The target is a DUF6194 family protein from Actinomycetes.

Target sequence: MTIVTKNYPGDESSRLERPDMFRVNIPAGKEAFIGWTGHAPGGPAGEDDPSVTDAVIAHPVYGSVGWLAVVNPGKRTGEATRELLRTACQRARARHERRHGA

Starting antibody Fv, numbered sequentially along each chain: VH: QVQLLESGGKLVKPGGSLRLSCAASGFTFSKNRMIWIRQAPGKGLEWISYIINDGSAAIYADSLMGRFTISRDNAKNSLYLQMNSLRTEDTAVYYCARSSVFSDSSGGSYFAIDHWGQGTLVTVSS VL: DIVMTQSPLSLPVTPGEPASISCRSSQSLLRSNGKSRLEWYLQKPGQSPQLLIYLGSNRDSGVPDRFSGSGSGTDFTLKISRVEAEDAGVYYCMQDLGNYYTFGGGTKVEIK

Folding the sequences together gives this model.
């Protein structure tokens, strides 16, 4: 996962130039991605407004490979964001253990 | 042939707790977002919470945060609602509902609530 | 939260005549693809609600073409071109923009 506080070339649609803005980027895995967005990674593009705050959406650039994004998680999405990050960490740990535990 | 069967509604006293269940059949339960919606007698519909397909995250209505907990058991095709610190205002029929994904010709995907159970009545009274 | 306001609260209709139900949201439901995240539901007397319209104007499978949804952004309308007795019930609009739902207060359609 990553947290960004500014726009980057090719990744400016979340409008992070606004005061006190940040975006949490989450490698969610296929099932959670479908559960939040309604489509598989690489499927039909979503139409979420990438600049909306406190909403779990497909990452505006990396949604095609299964990343979610939340701009300024708040009361509604704060706990869900933490759960998504926890799950992403568990998935990364499980992959590491399969390769090194064999 | 999709079926959603709520159970567990009964009379409880204020301050009490109650767990509702919803048994699902006729579809692949683990692929769908699941939802609780309630309706107080003579009143409109009020969304309570939804839980995403794999059960890893849920969203709650602001007015109910901290008192109600949604959960699911995909191995048992079951959805649950744990209700604590019940109040007389929680008296309602509680519906289990399924959200399915609809696609449009522009390639977008959208959720809509396409199946509702029959409801189970919770009465909170002294 | 987004507030959904319906009017009228009650709508008595003579069979065979048109009906029109209004729904207004406190903020735009319009997405970048030109679609609005607005659904319509019907709850017939003694029944659970059922989906009629999604994305403001798309009929669910099996919904008669006498039902039509229109509008965009903040103002939406459900029309029934010729009301039949089976259309009696309470109609609800609902927004699903973001990660939560809010329903309108409902419009009761009664057959005179």

All structures and effects on binding described here are computed predictions, not measurements.

Were the binder to take on VH aspartate 54 to glycine and VH isoleucine 59 to leucine, the predicted result would be weaker binding. Both positions lie in CDR-H2. VH Ile59 rests against Trp36, Arg76 and Thr77 of the target, whereas leucine, which branches farther from the backbone, keeps only Trp36. VH position 54 hardly reaches the target with either residue, but its neighbour VH Asn53 loses a hydrogen bond to the backbone of target Glu31. A poorer fit or a looser loop could be responsible, and the starting design remains the parent.

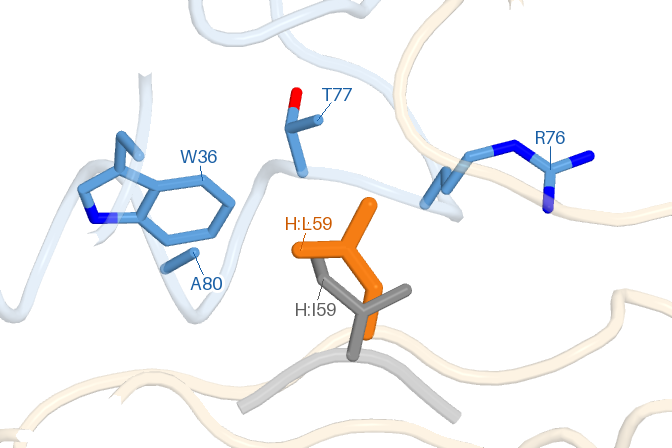
VH isoleucine 59 to leucine, with the old side chain in gray, the new one in orange, and target Trp36, Arg76, Thr77 and Ala80 in blue. Throughout, dashed lines are the polar contacts of just the one model drawn; the description keeps to bonds found in a majority of the models.

Changing VH valine 101 to isoleucine and VH serine 109 to glycine makes the Fv bind better in the model. In CDR-H3, the slightly larger VH Ile101 lies against target Gly38 as valine does, and VH Gly109 only skims the surface, like serine. The new contact is in CDR-H1, where VH Arg33 forms a hydrogen bond to the backbone of target Gly35. The loops may settle differently, though neither change can be credited alone. Both are carried forward.

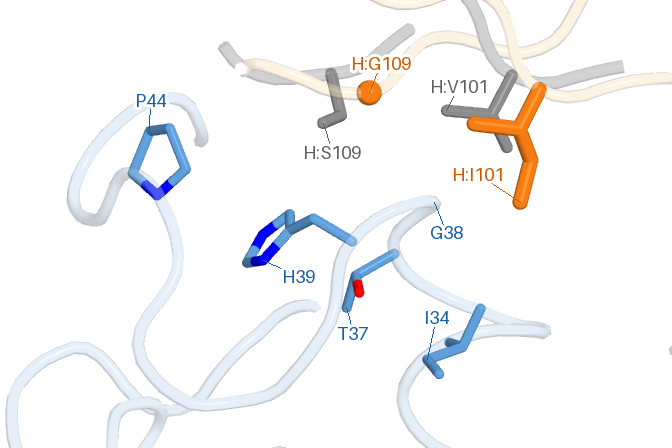
VH serine 109 to glycine and valine 101 to isoleucine, near target Thr37, Gly38 and His39.

Engagement of the target by the mutant with VH isoleucine 52 to arginine and VH tyrosine 110 to glutamine is predicted to wane. In CDR-H2, VH Arg52 keeps the isoleucine's contacts with target Ala32 and Trp36 but not Gly35. In CDR-H3, VH Gln110 gives up the ring's packing against target Glu47. VH Phe111 shifts from target Trp36 and Thr37 to Gly35, and VH Asn53 loses its hydrogen bond. New CDR-L1 contacts with target Gly46 apparently do not compensate, and the parent is kept.

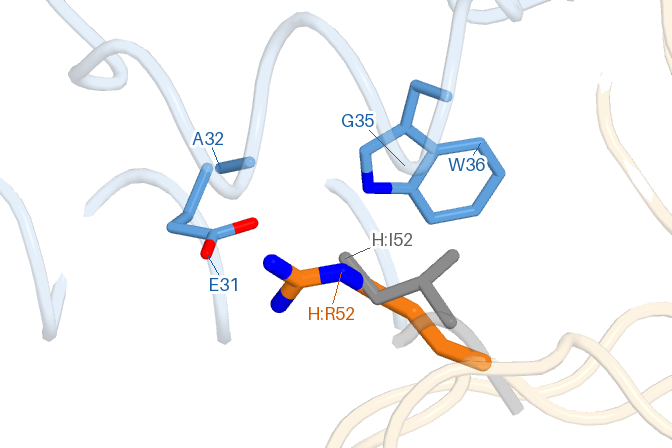
VH isoleucine 52 to arginine, with target Glu31, Ala32, Gly35 and Trp36.

The computed outcome of VH tyrosine 110 to aspartate with VL tyrosine 100 to proline is a greatly destabilized complex. In the parent, these rings lie against target Glu47 and Arg76, respectively. The mutant cannot be placed reliably on the target, so its contacts are unknown. Aspartate might be repelled by target Glu47, and proline might distort CDR-L3. Neither change is retained.

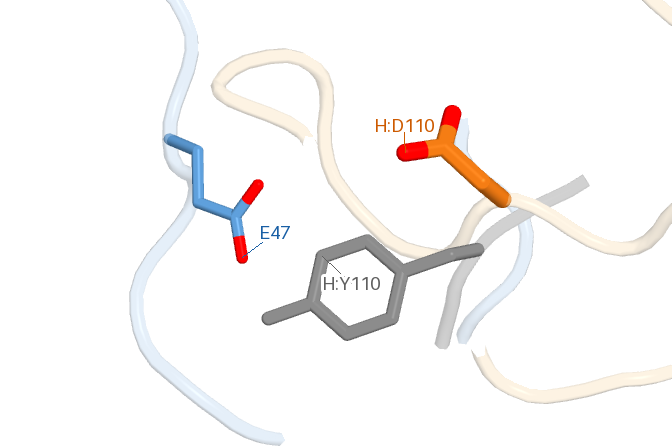
VH tyrosine 110 to aspartate, with target Glu47.

With VH tyrosine 50 to threonine and VH isoleucine 59 to arginine, binding drops sharply, per the model. Both parent residues contact target Trp36, and VH Ile59 also meets target Arg76 and Thr77. No dependable structure emerges for this mutant. Plausibly, the pair strips nonpolar cover from the tryptophan while bringing a positive charge close to the target's arginine. The parent stays.

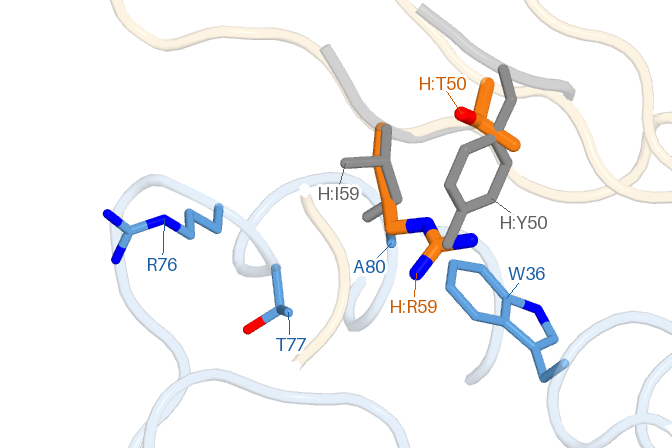
VH isoleucine 59 to arginine and tyrosine 50 to threonine, with target Trp36, Arg76, Thr77 and Ala80.

For VL tyrosine 100 to glutamine, the predicted call is reduced binding. The CDR-L3 glutamine still lies against target Arg76 and even adds a hydrogen bond to it. An aromatic face suits arginine's flat, charged end, and a hydrogen bond that competes with water may be a poor substitute in this parent. The mutant is set aside.

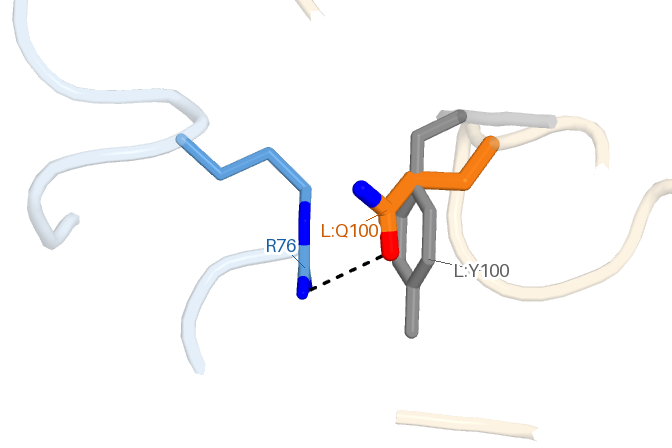
VL tyrosine 100 to glutamine, beside target Arg76.

Were the binder to take on VH tyrosine 110 to asparagine, the expected result would be weaker binding. The tyrosine reaches target Glu47, while the shorter asparagine makes no lasting contact. VH Ile52 also loses touch with target Ala32, and VL Arg31 loses its salt bridge to target Asp48. This single change suggests that the ring's reach and broad surface matter here, and the parent keeps its tyrosine.

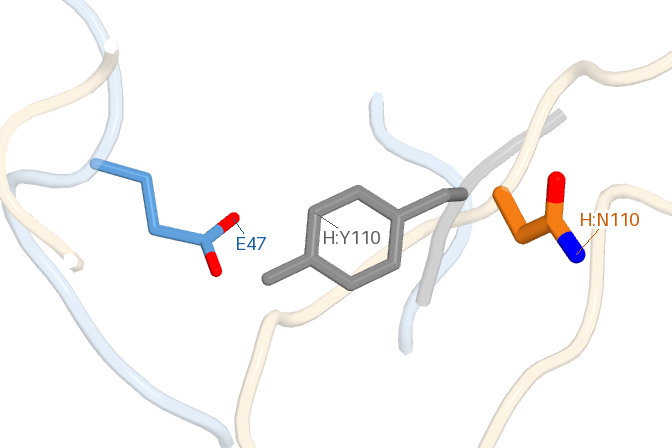
VH tyrosine 110 to asparagine, with target Glu47.

Changing VL arginine 31 to leucine makes the Fv a better predicted binder. This CDR-L1 arginine lies along target Glu47 and Asp48 and forms a salt bridge with the latter. Leucine forfeits the bridge but covers both residues and target Gly46 too. VH Tyr110 now meets target Ala45 and hydrogen-bonds to the Gly46 backbone, while VH Arg33 moves its hydrogen bond from the backbone of target Gly35 to that of Trp36. CDR-H2 lets go of target Glu31 and Ala32. Although this target loop is acidic, a close nonpolar fit seems to be worth more here than an opposite charge. This mutant becomes the parent.

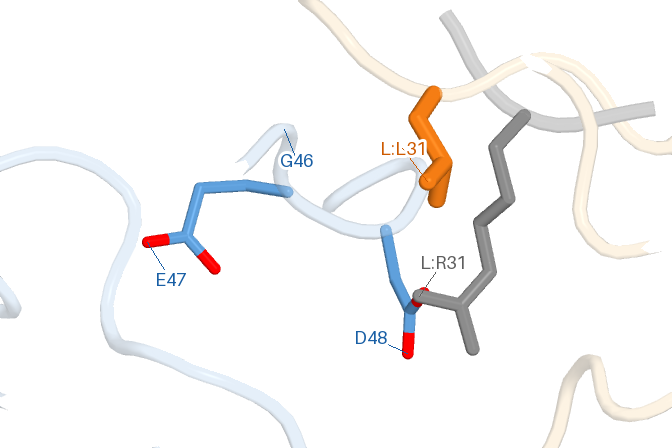
VL arginine 31 to leucine, with target Gly46, Glu47 and Asp48.

Engagement of the target by the VH glycine 108 to arginine mutant weakens in the model. The CDR-H3 glycine only brushes target Pro44 and Ala45. Arginine lies against target Pro44 and Glu47, hydrogen-bonds to the Ala45 backbone and forms a salt bridge with Glu47. However, VH Tyr110 loses its hold on target Ala45 and Gly46, and VH Arg33 loses its bond to target Trp36. Even with some earlier contacts restored, the arginine appears to displace more than it is worth, and it is not kept.

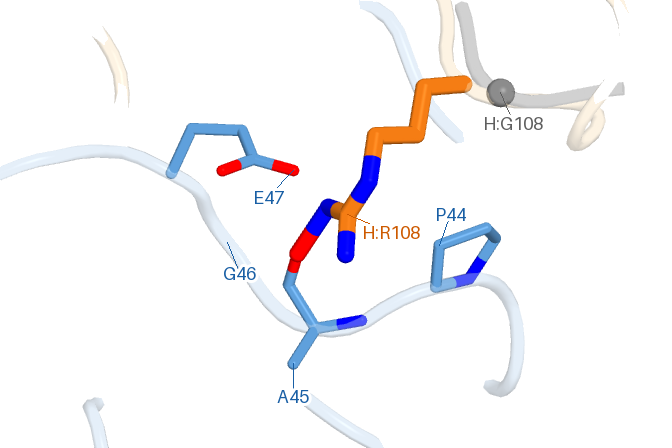
VH glycine 108 to arginine, with target Pro44, Ala45, Gly46 and Glu47.

The modelled outcome of VH phenylalanine 111 to leucine with VL leucine 31 to serine is a much less stable complex. The CDR-H3 phenylalanine spans target Gly35, Thr37 and Gly38, where the glycines leave room for a flat ring, but leucine reaches only Gly38. VL Ser31 trades packing along target Gly46 to Asp48 for a hydrogen bond to the Glu47 backbone, and VH Tyr110 comes away from target Ala45 and Gly46. Thinner packing on both patches probably explains the large loss, though the share of each is unknown. The parent is unchanged.

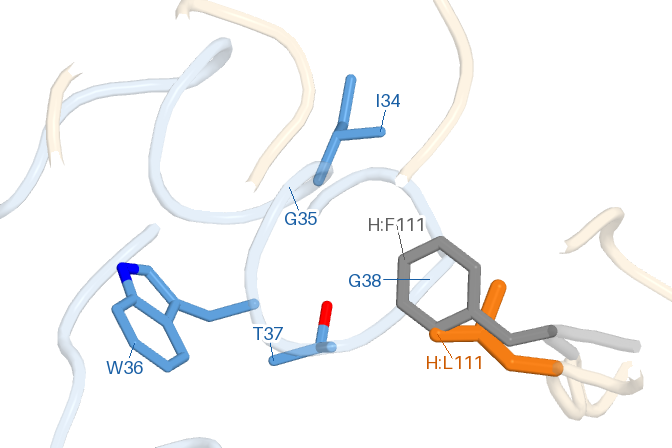
VH phenylalanine 111 to leucine, with target Ile34 through Gly38.

With VL glycine 98 to histidine, binding holds about steady, per the model. The CDR-L3 glycine makes only glancing contact, whereas histidine reaches target Val52. Meanwhile, target Asp48 loses its packing with VL Leu31 and its salt bridge with VL Arg37. The gain and losses may cancel, and the parent keeps glycine.

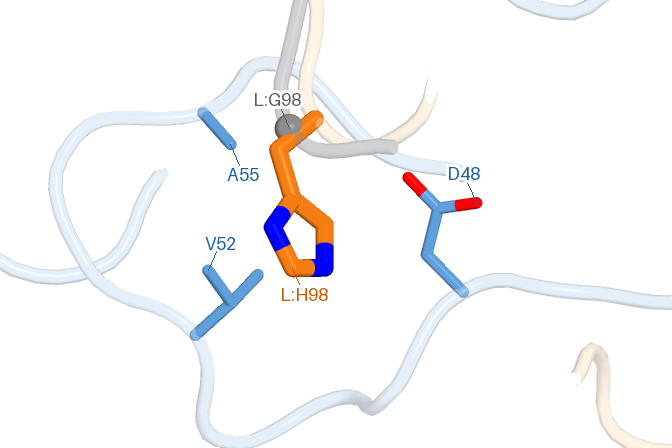
VL glycine 98 to histidine, with target Asp48, Val52 and Ala55.

For VH serine 106 to tyrosine with VL leucine 31 to arginine, the predicted call is reduced binding. Despite its size, the CDR-H3 tyrosine only grazes target Pro44, as serine does. VL Arg31 regains its salt bridge with target Asp48 but leaves Gly46. VH Tyr110 loses target Ala45 and Gly46, VH Arg33 loses target Trp36, and CDR-H2 returns to target Glu31 and Ala32. This largely undoes the rearrangement seen with leucine alone, consistent with leucine being the better fit. Both changes are dropped.

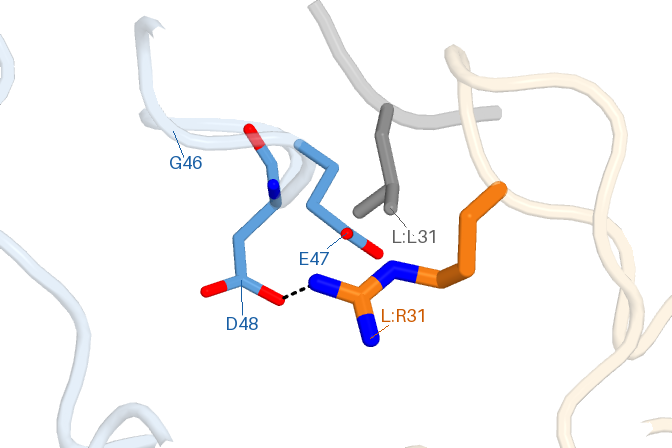
VL leucine 31 to arginine, with target Gly46, Glu47 and Asp48.

Were the binder to take on VH serine 56 to arginine and VL tyrosine 100 to glutamine, the predicted result would be improved binding. The CDR-H2 serine scarcely reaches Glu83 on a target helix, while arginine lies along that acidic residue and hydrogen-bonds to target Thr87, a turn farther on. VL Gln100 maintains contact with target Arg76. Elsewhere, the backbones of VH Gly109 and VL Gly98 gain hydrogen bonds to target His39 and Asp48, respectively. VH Ile59 leaves target Arg76, and VL Leu31 and Arg37 leave target Asp48. The glutamine's poor showing alone hints that the arginine helps, but that comparison involves an earlier parent, so the gain can be assigned only to the pair. Both changes enter the parent.

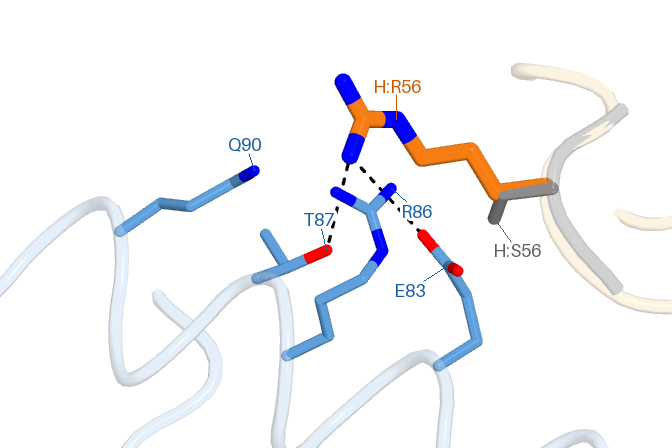
VH serine 56 to arginine, with target Glu83, Arg86, Thr87 and Gln90.

Engagement of the target by the mutant with VH arginine 56 to lysine and VH tyrosine 110 to lysine is expected to decline. VH Lys56 retains the charge and the contact with target Glu83, but not the hydrogen bond to Thr87. VH Lys110 turns to target Gly38 and His39, leaving the tyrosine's place at Ala45 and Gly46. VH Arg33, Ile101 and Ser106 lose contacts, while VH Ile59, VH Phe111 and VL Arg37 gain some. Length and positive charge seem insufficient at one or both sites, and the parent stands.

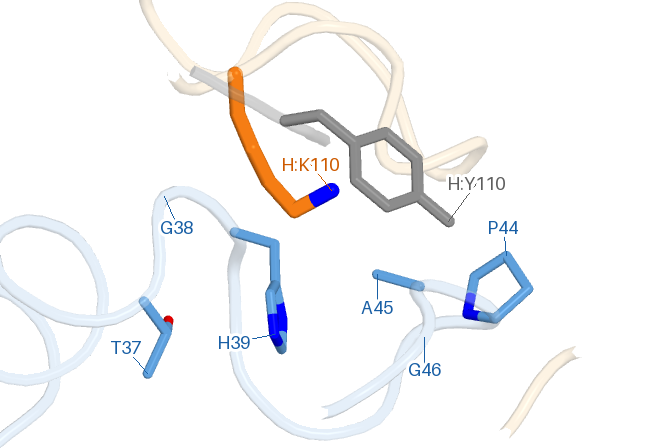
VH tyrosine 110 to lysine, with target Gly38, His39, Ala45 and Gly46.

The computed outcome of VH serine 106 to leucine with VL leucine 31 to methionine is a complex of about the same stability. VH Leu106 sits against target Pro44, as serine does in this parent. VL Met31 covers target Gly46 and Glu47 just as leucine does, and VL Arg37 recovers its salt bridge to target Asp48. The preserved packing suggests that methionine can fill the same nonpolar role, but the mutant does not replace the parent.

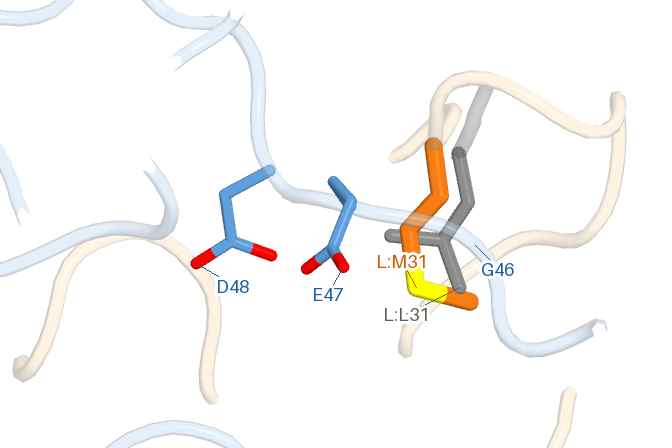
VL leucine 31 to methionine, with target Gly46, Glu47 and Asp48.

The best design combines VH serine 56 to arginine, valine 101 to isoleucine and serine 109 to glycine with VL arginine 31 to leucine and tyrosine 100 to glutamine. It is predicted to bind far better than the starting design, and its interface is modelled with confidence.

Final sequence: VH: QVQLLESGGKLVKPGGSLRLSCAASGFTFSKNRMIWIRQAPGKGLEWISYIINDGRAAIYADSLMGRFTISRDNAKNSLYLQMNSLRTEDTAVYYCARSSIFSDSSGGGYFAIDHWGQGTLVTVSS VL: DIVMTQSPLSLPVTPGEPASISCRSSQSLLLSNGKSRLEWYLQKPGQSPQLLIYLGSNRDSGVPDRFSGSGSGTDFTLKISRVEAEDAGVYYCMQDLGNQYTFGGGTKVEIK

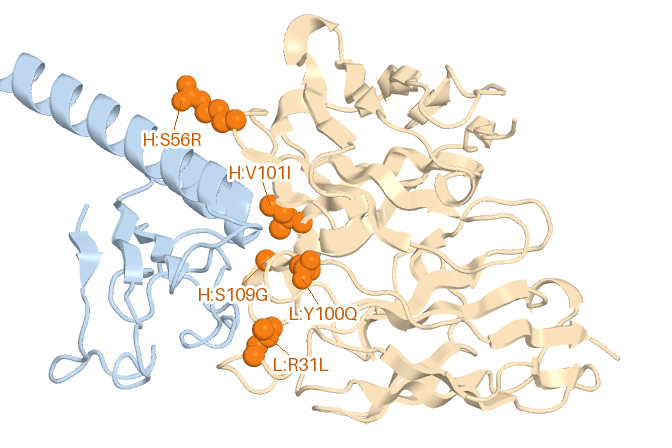
The whole final complex, with the target in pale blue, the binder in pale orange and the side chains that differ from the start as orange spheres.

The predictions favor nonpolar and aromatic cover for the target helix end around Trp36. VH Tyr50, Ile52, Ala57 and Ile59 surround the tryptophan, VH Arg33 bonds to its backbone, and VH Phe111 and Ile101 cover the adjoining surface through target Gly38. Mutants that put arginine into the CDR-H2 part of this cluster or shrink the rings fare poorly, although each carries a second change.

Along the target loop from Pro44 to Asp48, the clearest preferences are tyrosine at VH 110 and a medium-sized nonpolar residue at VL 31, either leucine or perhaps methionine. Glycine is favored over arginine at VH 108, and glycine at VH 109 is supported together with VH Ile101. The changes tried at VH 106 and VL 98 bring no evident gain.

At target Glu83 and Thr87, the favored design has arginine at VH 56, which offers both reach and hydrogen bonding. Target Arg76 is held by the acidic VH Asp62 and VL Asp1 and by packing from VL 100, where glutamine is supported only alongside VH Arg56. The main thing to avoid is adding a salt bridge or hydrogen bond at the cost of good packing, especially by placing arginine against the acidic loop in a way that moves VH Tyr110 off target Ala45 and Gly46.